Fitting a minibinder to a charged helical face of a DUF559 protein

A surface that mixes exposed hydrophobic side chains with arginines and lysines poses an awkward problem: a binder must cover the greasy parts without burying unpaired charges. This site, on a DUF559 domain-containing protein from Acidobacteriia bacterium SbA2, had that mixture spread over two helices, with glutamates along one side. All structures and effects of sequence changes described here were inferred from computer predictions, not measured.

Target: MAPETTQPHPRRRSFARSDPQIARARELRRNETESEETAWRLLRTFRFKGFKFRRQYAVEQYIVDFCCPGRRLIVELDGSAHAQPSQAKRDANRDAKLKRLGYTIMRIPNGMVLEAPELFVRKVLDLAWSLPNVFTGEL

Starting binder: QSLEDILRRLRRFVLQQYIGLADDDDDDDDDDDDDEDDADAEEYMERFEILLELSEMLYMMLQQLRRQQ

Predicted structure:
Amino acid sequence: MAPETTQPHPRRRSFARSDPQIARARELRRNETESEETAWRLLRTFRFKGFKFRRQYAVEQYIVDFCCPGRRLIVELDGSAHAQPSQAKRDANRDAKLKRLGYTIMRIPNGMVLEAPELFVRKVLDLAWSLPNVFTGEL
Amino acid sequence: QSLEDILRRLRRFVLQQYIGLADDDDDDDDDDDDDEDDADAEEYMERFEILLELSEMLYMMLQQLRRQQ
């Protein structure tokens, strides 16, 4: 899978235009930033339905993208088509720890947030309604 | 303008209205503002549902158009 000539040059302007891996990485980062901002703006509306979301929320040693603590619901954006195997293993250990703490983790592709935000909202809303309220124990 | 273009523009407008309902709050990420959330909930709940349902309908119509092509 490794390209035969992927050695970066000091000529950044010329190299960036001629290297499809660098252009692809820039596009992925742009989409991640846009989707995070869009998701946050959408999740802010949930407070009017009684679901208070927070962004970049700390749970133990981990920082999660978004969390509704009253339902122990974590929402994370997954835009990585290039997830490394070591990252996938660390994510599985993190997920197992968070699930043992009582959290539900929903992973949402960045493309859904950008291309179908109403589907993203509906999926999160339906899941949030299905989870017990941490403070009352009621659904 | 094609029907598809009109539906895409209308959907974008509806989604902007949906997001904009939450932009009127000036208590941004304050962790201790639960009382303010309760004050606004009933006034905006019907509008959020209508805008979300309308946006969902427009999304489905656009998917139907793509399937026919």

The 69-residue binder had two helices joined by a long acidic loop. Its helices lay across the target's Leu42, Thr45, Phe48 and Val121, while the loop reached toward Arg41 and Arg47. Every change below was made to the binder.

Round 1 combined Tyr44Arg, Met45Gly and Phe48His in the second helix, and the result was expected to be a stronger binder than the start. His48 kept the old ring's packing against the target's Thr45 and Lys49 and added a hydrogen bond to Thr45, a plausible benefit beside a hydroxyl. The binder's Arg44 still leaned on the target's Phe48, though near the like charge of Arg47, and position 45 made little contact either way. All three were carried forward as the running best.

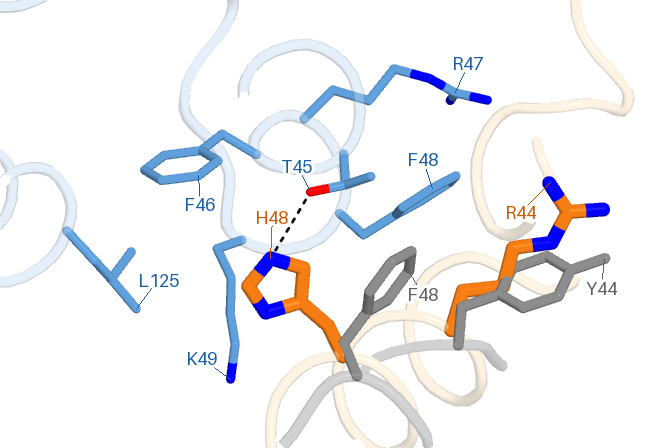
Phe48His and Tyr44Arg near the target's Thr45, Arg47, Phe48 and Lys49, with old side chains gray, new ones orange and target residues blue. Each close-up shows one of several predicted models, with close polar atoms joined by dashes; some don't hold up in repeat predictions, and the text doesn't count them.

Round 2 tried Tyr18Glu, His48Ser and Glu53Tyr, giving what was expected to be a much weaker binder. No reliable pose emerged. Tyr18 had covered the target's Leu42 and Val121, where a carboxylate would probably be poorly accommodated, and serine offered less packing surface than His48.

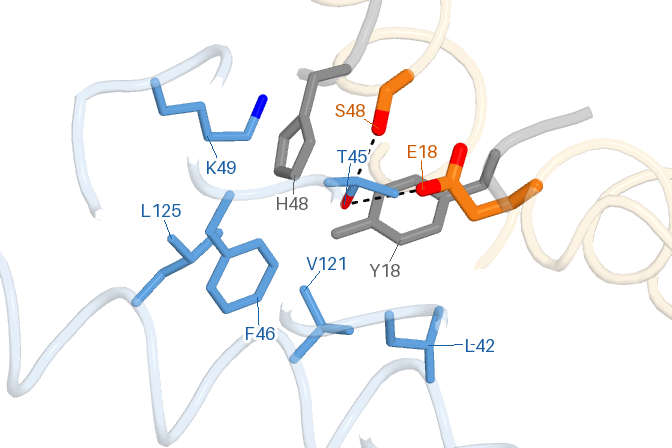
Tyr18Glu and His48Ser beside the target's Leu42, Thr45, Lys49 and Val121.

Round 3 brought Ile19Ala, Asp25Val, Asp27Pro and Glu36Leu. A stronger binder was expected, and this became the running best. Ala19 gave up contact with the target's Leu42 but gained a backbone hydrogen bond to Arg41. In the loop, Val25 traded a salt bridge with Arg47 for packing, Pro27 settled against the target's Trp40 and Arg44, and Leu36 reached its Phe48. The binder's Leu21 and Ala22 also gained packing. Arginine's hydrocarbon stem and flat head can support nonpolar neighbors, which may explain why shedding acids was affordable.

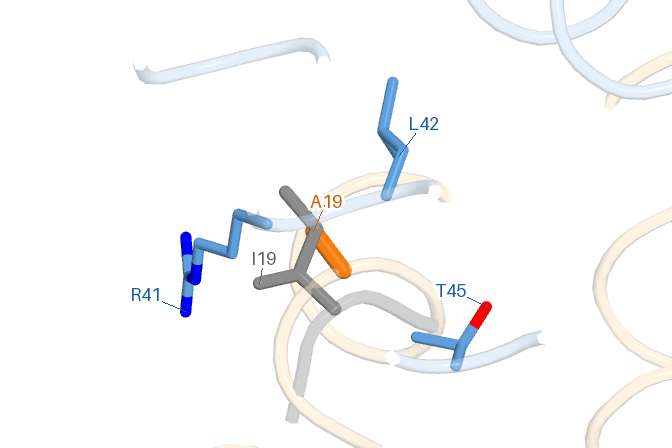
Ile19Ala next to the target's Arg41, Leu42 and Thr45.

With Asp26Tyr, Arg44Lys, Leu52Phe and Glu53Lys, round 4 was expected to yield a far weaker binder. Phe52 touched the same target residues as leucine, Glu118, Val121 and Arg122, and Tyr26 gained packing on Arg47. However, the first helix lost the Ala19 hydrogen bond and some packing, perhaps because the larger ring shifted the fit.

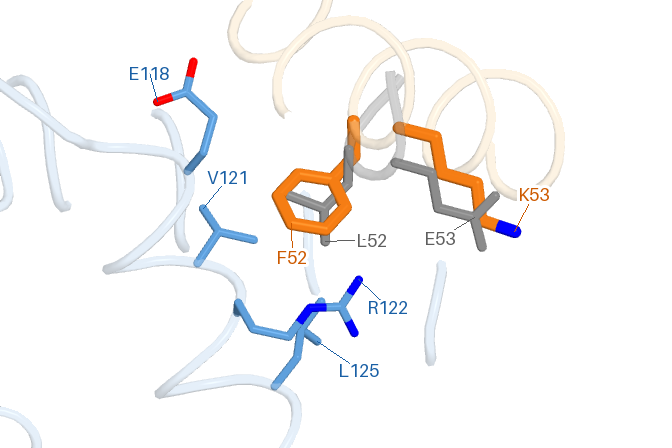
Leu52Phe and Glu53Lys facing the target's Glu118, Val121 and Arg122.

Round 5 made Ala19Asn, Asp32Ile, Leu36Val and Glu56Asp, and the expectation was a much weaker binder. The complex could not be placed with confidence. Asp32 had paired with the target's Lys52, which isoleucine cannot do, while shorter side chains at 36 and 56 may have struggled to reach its Phe48 and Arg122.

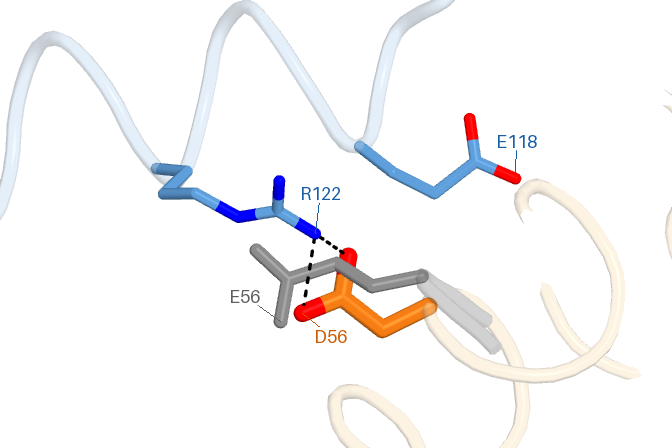
Glu56Asp near the target's Glu118 and Arg122.

Gly20Ser, Leu21Asn, Arg44Ile and Leu52Tyr, in round 6, were expected to make a far weaker binder. Without a dependable pose, the old contacts were the only guide. Leu21 had rested on the target's Thr45 and Phe48, and Leu52 on Val121, so both snug nonpolar contacts were probably disturbed.

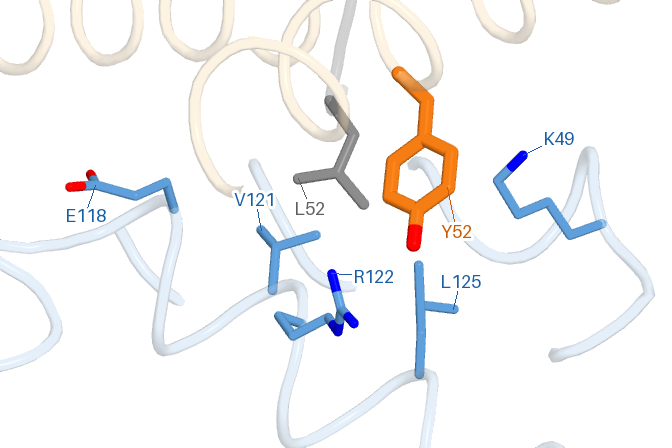
Leu52Tyr among the target's Lys49, Glu118, Val121 and Arg122.

Round 7 introduced Tyr18Gln, Asp30Ala, Asp32Glu and Glu56Asp. The variant was expected to be a much weaker binder, and its placement was uncertain. Glutamine set a polar amide where tyrosine had covered the target's Leu42 and Val121, and the swaps at 32 and 56 altered the reach of two salt-bridging acids. Any of these could have mattered.

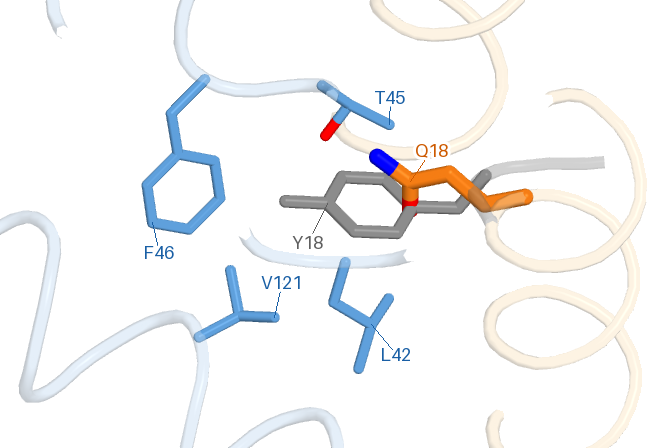
Tyr18Gln beside the target's Leu42, Thr45 and Val121.

For round 8, Arg11Gly, Asp23Tyr, Leu36Val and Ser55Asp, a far weaker binder was expected. No trustworthy complex was obtained. Glycine removed Arg11's hydrogen bond to the target's Glu115 backbone and its salt bridge with Glu118, while Asp55 added an acid near that same glutamate, a likely repulsion. Tyr23 also gave up the charge that had paired with Arg41.

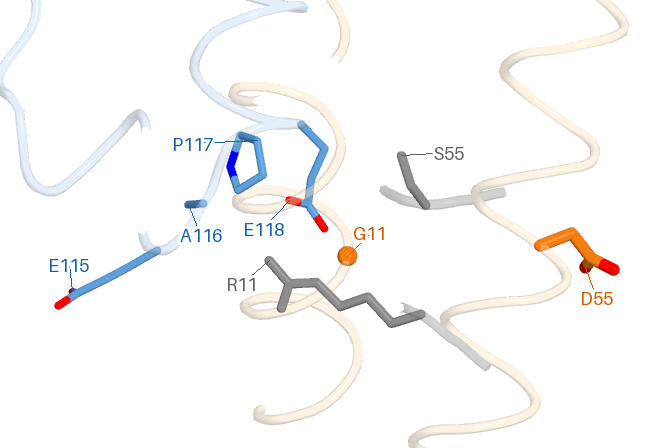
Arg11Gly and Ser55Asp near the target's Glu115 and Glu118, with the variant laid onto the earlier design's pose.

Round 9 combined Ala22Gly, Val25Gln, Asp26Asn and Glu56Asp into what was expected to be a much weaker binder. Ala22's methyl had fitted among the target's Arg44, Thr45 and Phe48, and glycine lost that packing. Gln25 only grazed Arg47, and Asp56 kept the Arg122 salt bridge without glutamate's packing. New backbone hydrogen bonds from Gly22 and Asn26 apparently did not compensate.

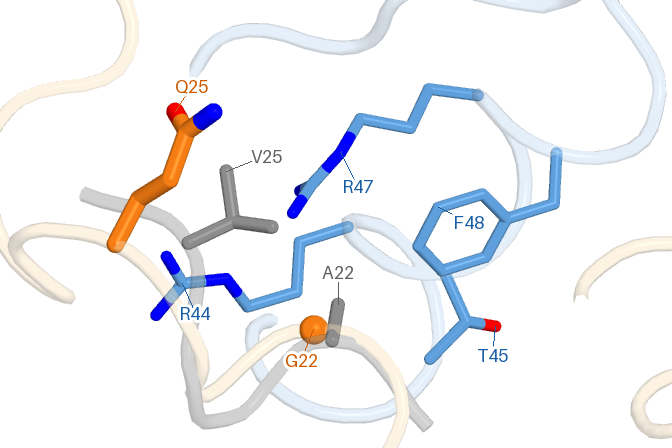
Ala22Gly and Val25Gln by the target's Arg44, Thr45, Arg47 and Phe48.

Leu21Ile, Leu36Ala, His48Thr and Leu52Met made up round 10, and the design was expected to be a weaker binder. Ile21 and Ala36 largely let go of the target's Phe48. Thr48 hydrogen-bonded to the target's Lys49 instead of Thr45 and lost histidine's packing, while Met52 no longer touched Arg122. Thinner coverage seemed the likely cost.

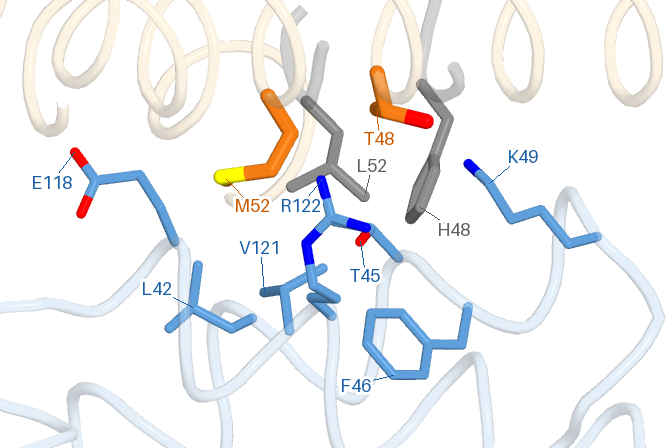
Leu52Met and His48Thr opposite the target's Thr45, Lys49, Val121 and Arg122.

Round 11 tested Asp23Phe, Asp30Asn, Leu36Phe and Ser55Asp; a far weaker binder was the expected result. The pose was unreliable. Asp30 had made little contact, so the likelier suspects were the lost salt bridge to the target's Arg41, the acid near Glu118 and the added bulk at 36.

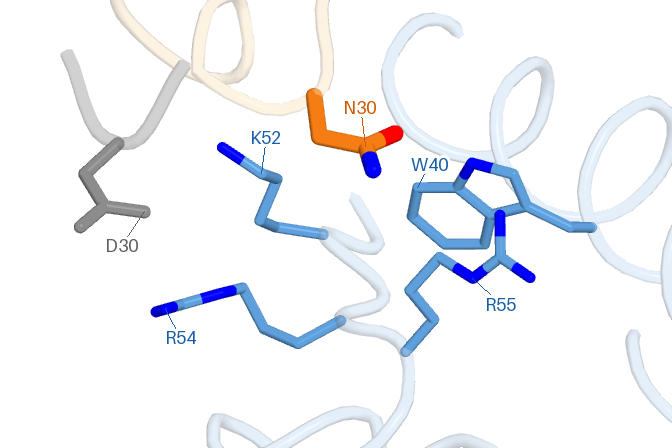
Asp30Asn near the target's Lys52, Arg54 and Arg55, with the variant laid onto the earlier design's pose.

In round 12, Ala19Gln, Asp23Trp and Leu52Val were expected to give a weaker binder. Gln19 packed against the target's Arg41 and Leu42 but lacked alanine's backbone hydrogen bond. Trp23 found no lasting partner to replace the Arg41 salt bridge, and Val52 reached only Val121, suggesting it was too short to span Glu118 and Arg122.

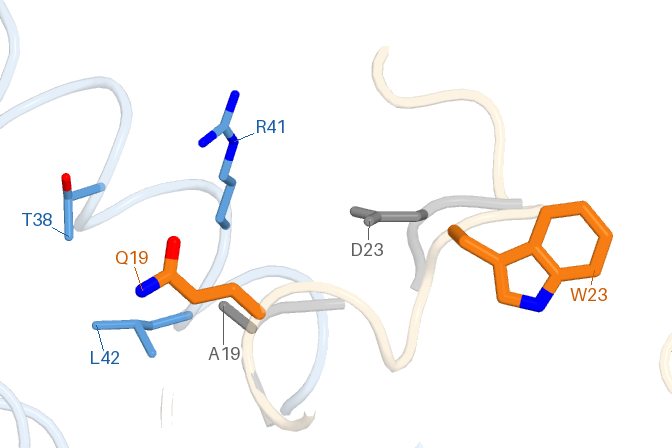
Ala19Gln and Asp23Trp by the target's Arg41 and Leu42, with the old binder laid onto the new pose.

Round 13 applied Ala22Gln, Asp23Gln, Pro27Tyr and Asp30Glu, and this design was expected to be a much weaker binder. Gln22 kept packing only on the target's Arg44, Gln23 lost Arg41, and Tyr27 exchanged packing on Trp40 and Arg44 for a backbone hydrogen bond. Since Ala19 and Leu21 lost contacts too, the end of the first helix may have been pushed out of place.

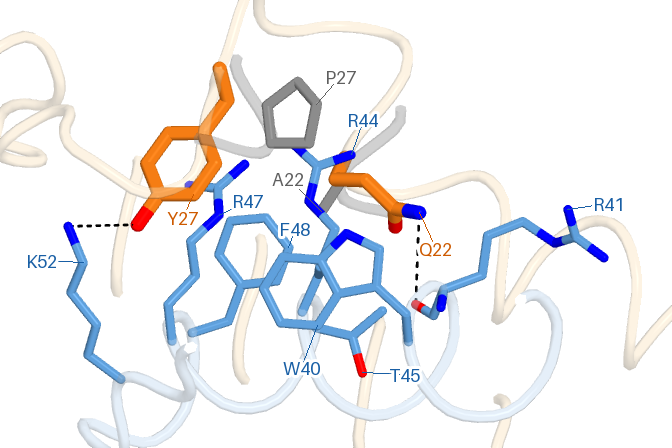
Ala22Gln and Pro27Tyr near the target's Trp40, Arg44, Thr45 and Phe48.

Round 14 used Leu15Lys, Ala22Gln, Arg44Lys and Glu49Arg. Expected to be a far weaker binder, it had no convincing pose. Arg49 reversed a charge that had paired with the target's Lys49, Lys15 put a charge where leucine had covered Pro117, and glutamine probably crowded alanine's small niche.

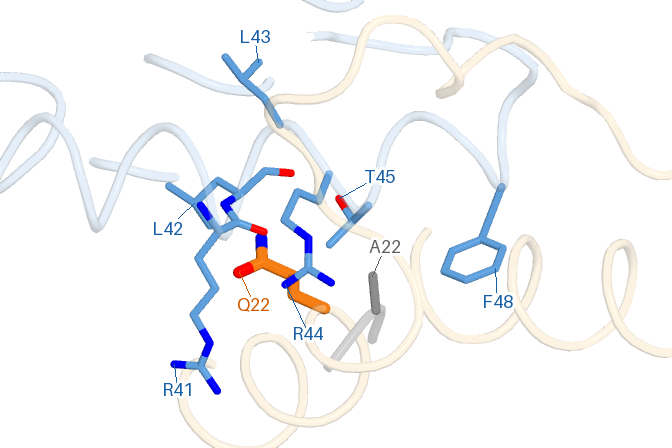
Ala22Gln beside the target's Arg44, Thr45 and Phe48, with the variant laid onto the earlier design's pose.

Tyr18Phe, Leu21Arg, Asp29Glu and Asp30Glu came in round 15, with a much weaker binder expected. Phe18 kept its packing on the target's Leu42 and Val121 but lost the hydrogen bond to Thr45. Arg21 abandoned Thr45 and Phe48, and the binder's Ala19 and Ala22 lost their backbone hydrogen bonds. A cation at 21, amid the target's arginines, was a plausible cause.

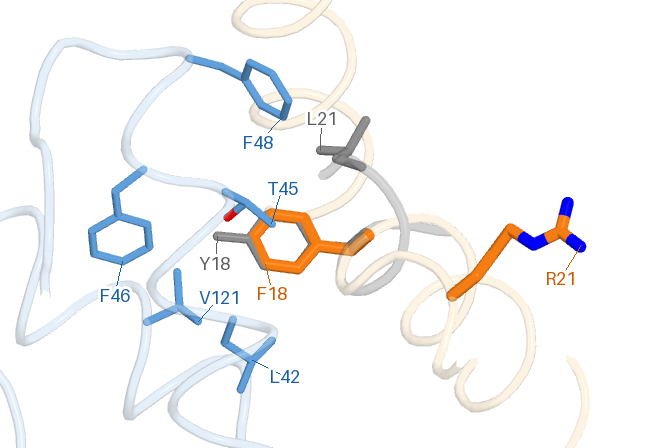
Tyr18Phe and Leu21Arg near the target's Leu42, Thr45, Phe48 and Val121.

Round 16 joined Tyr18Leu, Asp29Val, Glu49Asp and Leu62Ile. It was expected to be a stronger binder and became the running best. Leu18 packed only on the target's Leu42, so tyrosine's hydrogen bond was evidently dispensable here. Asp49 kept the salt bridge to the target's Lys49, and positions 29 and 62 made little or no contact. The binder's Ala19 gained packing on Leu42 and its Ser55 on Glu118, hinting at closer seating, though the contacts did not fully explain the gain.

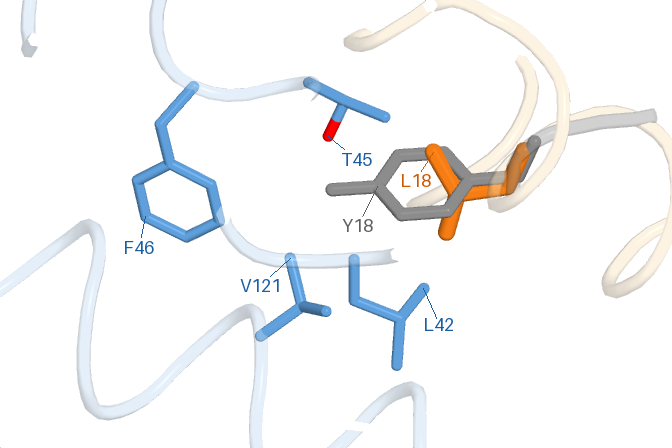
Tyr18Leu beside the target's Leu42, Thr45 and Val121.

After Pro27Asp, Asp34Gly and Arg66Lys in round 17, the design was expected to be about as strong a binder as the running best, which stayed in place. Asp27 kept proline's packing, hydrogen-bonded to the target's Trp40 and formed salt bridges with its Arg44 and Arg55. Meanwhile, the binder's positions 31 and 34 lost their salt bridges, so gains and losses may have cancelled. Position 66 remained out of contact.

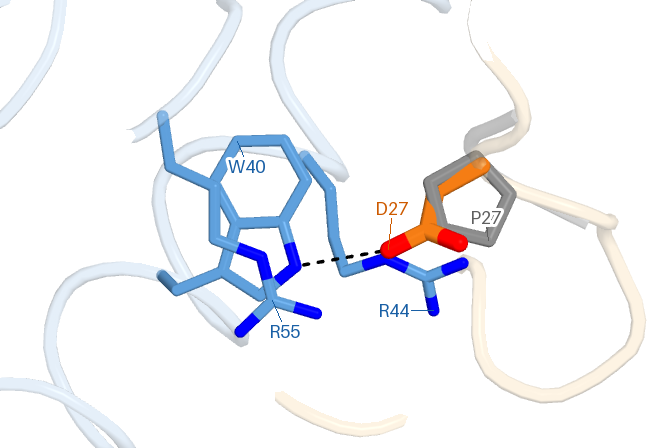
Pro27Asp among the target's Trp40, Arg44 and Arg55.

The overall best came from round 16 and carried the changes of rounds 1, 3 and 16. It was expected to be a far stronger binder than the start, with a confidently modelled interface.

Final binder: QSLEDILRRLRRFVLQQLAGLADDVDPDVDDDDDDLDDADAEERGERHDILLELSEMLYMMIQQLRRQQ

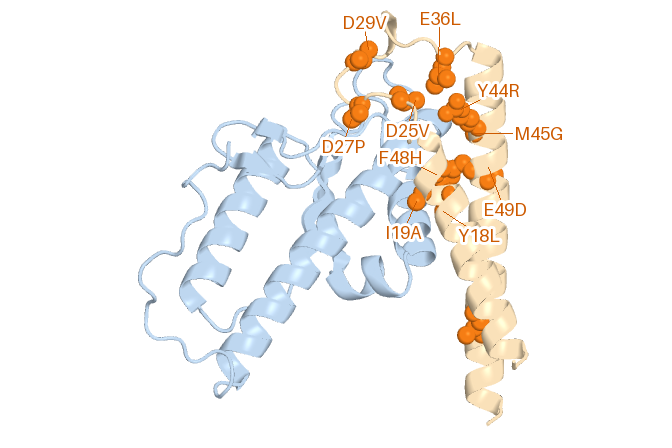
The final complex, with the target pale blue, the binder pale orange and side chains differing from the start as orange spheres.

Because changes always came in groups, no single preference was isolated. Taken together, the predictions favored a nonpolar core: binder leucines at 15, 18, 21, 36 and 52 covering the target's Pro117, Leu42, Phe48 and Val121, with histidine at 48 to both pack and hydrogen-bond at Thr45. They favored alanine at 19 and 22, where the binder's backbone bonded to the target's Arg41 and Arg44. In the loop, valine suited 25, and either proline or aspartate was compatible with 27.

Around that core they favored matched charges, with the binder's Arg11 facing the target's Glu118, Asp23 facing Arg41, an acid at 49 facing Lys49, and Glu56 facing Arg122. The things to avoid, on these predictions, were strongly polar residues at 15, 18 or 21, larger side chains at 19 or 22, reshaping the leucines at 36 or 52, losing the acid at 23, shortening Glu56, and placing an acid at 55 beside the target's Glu118.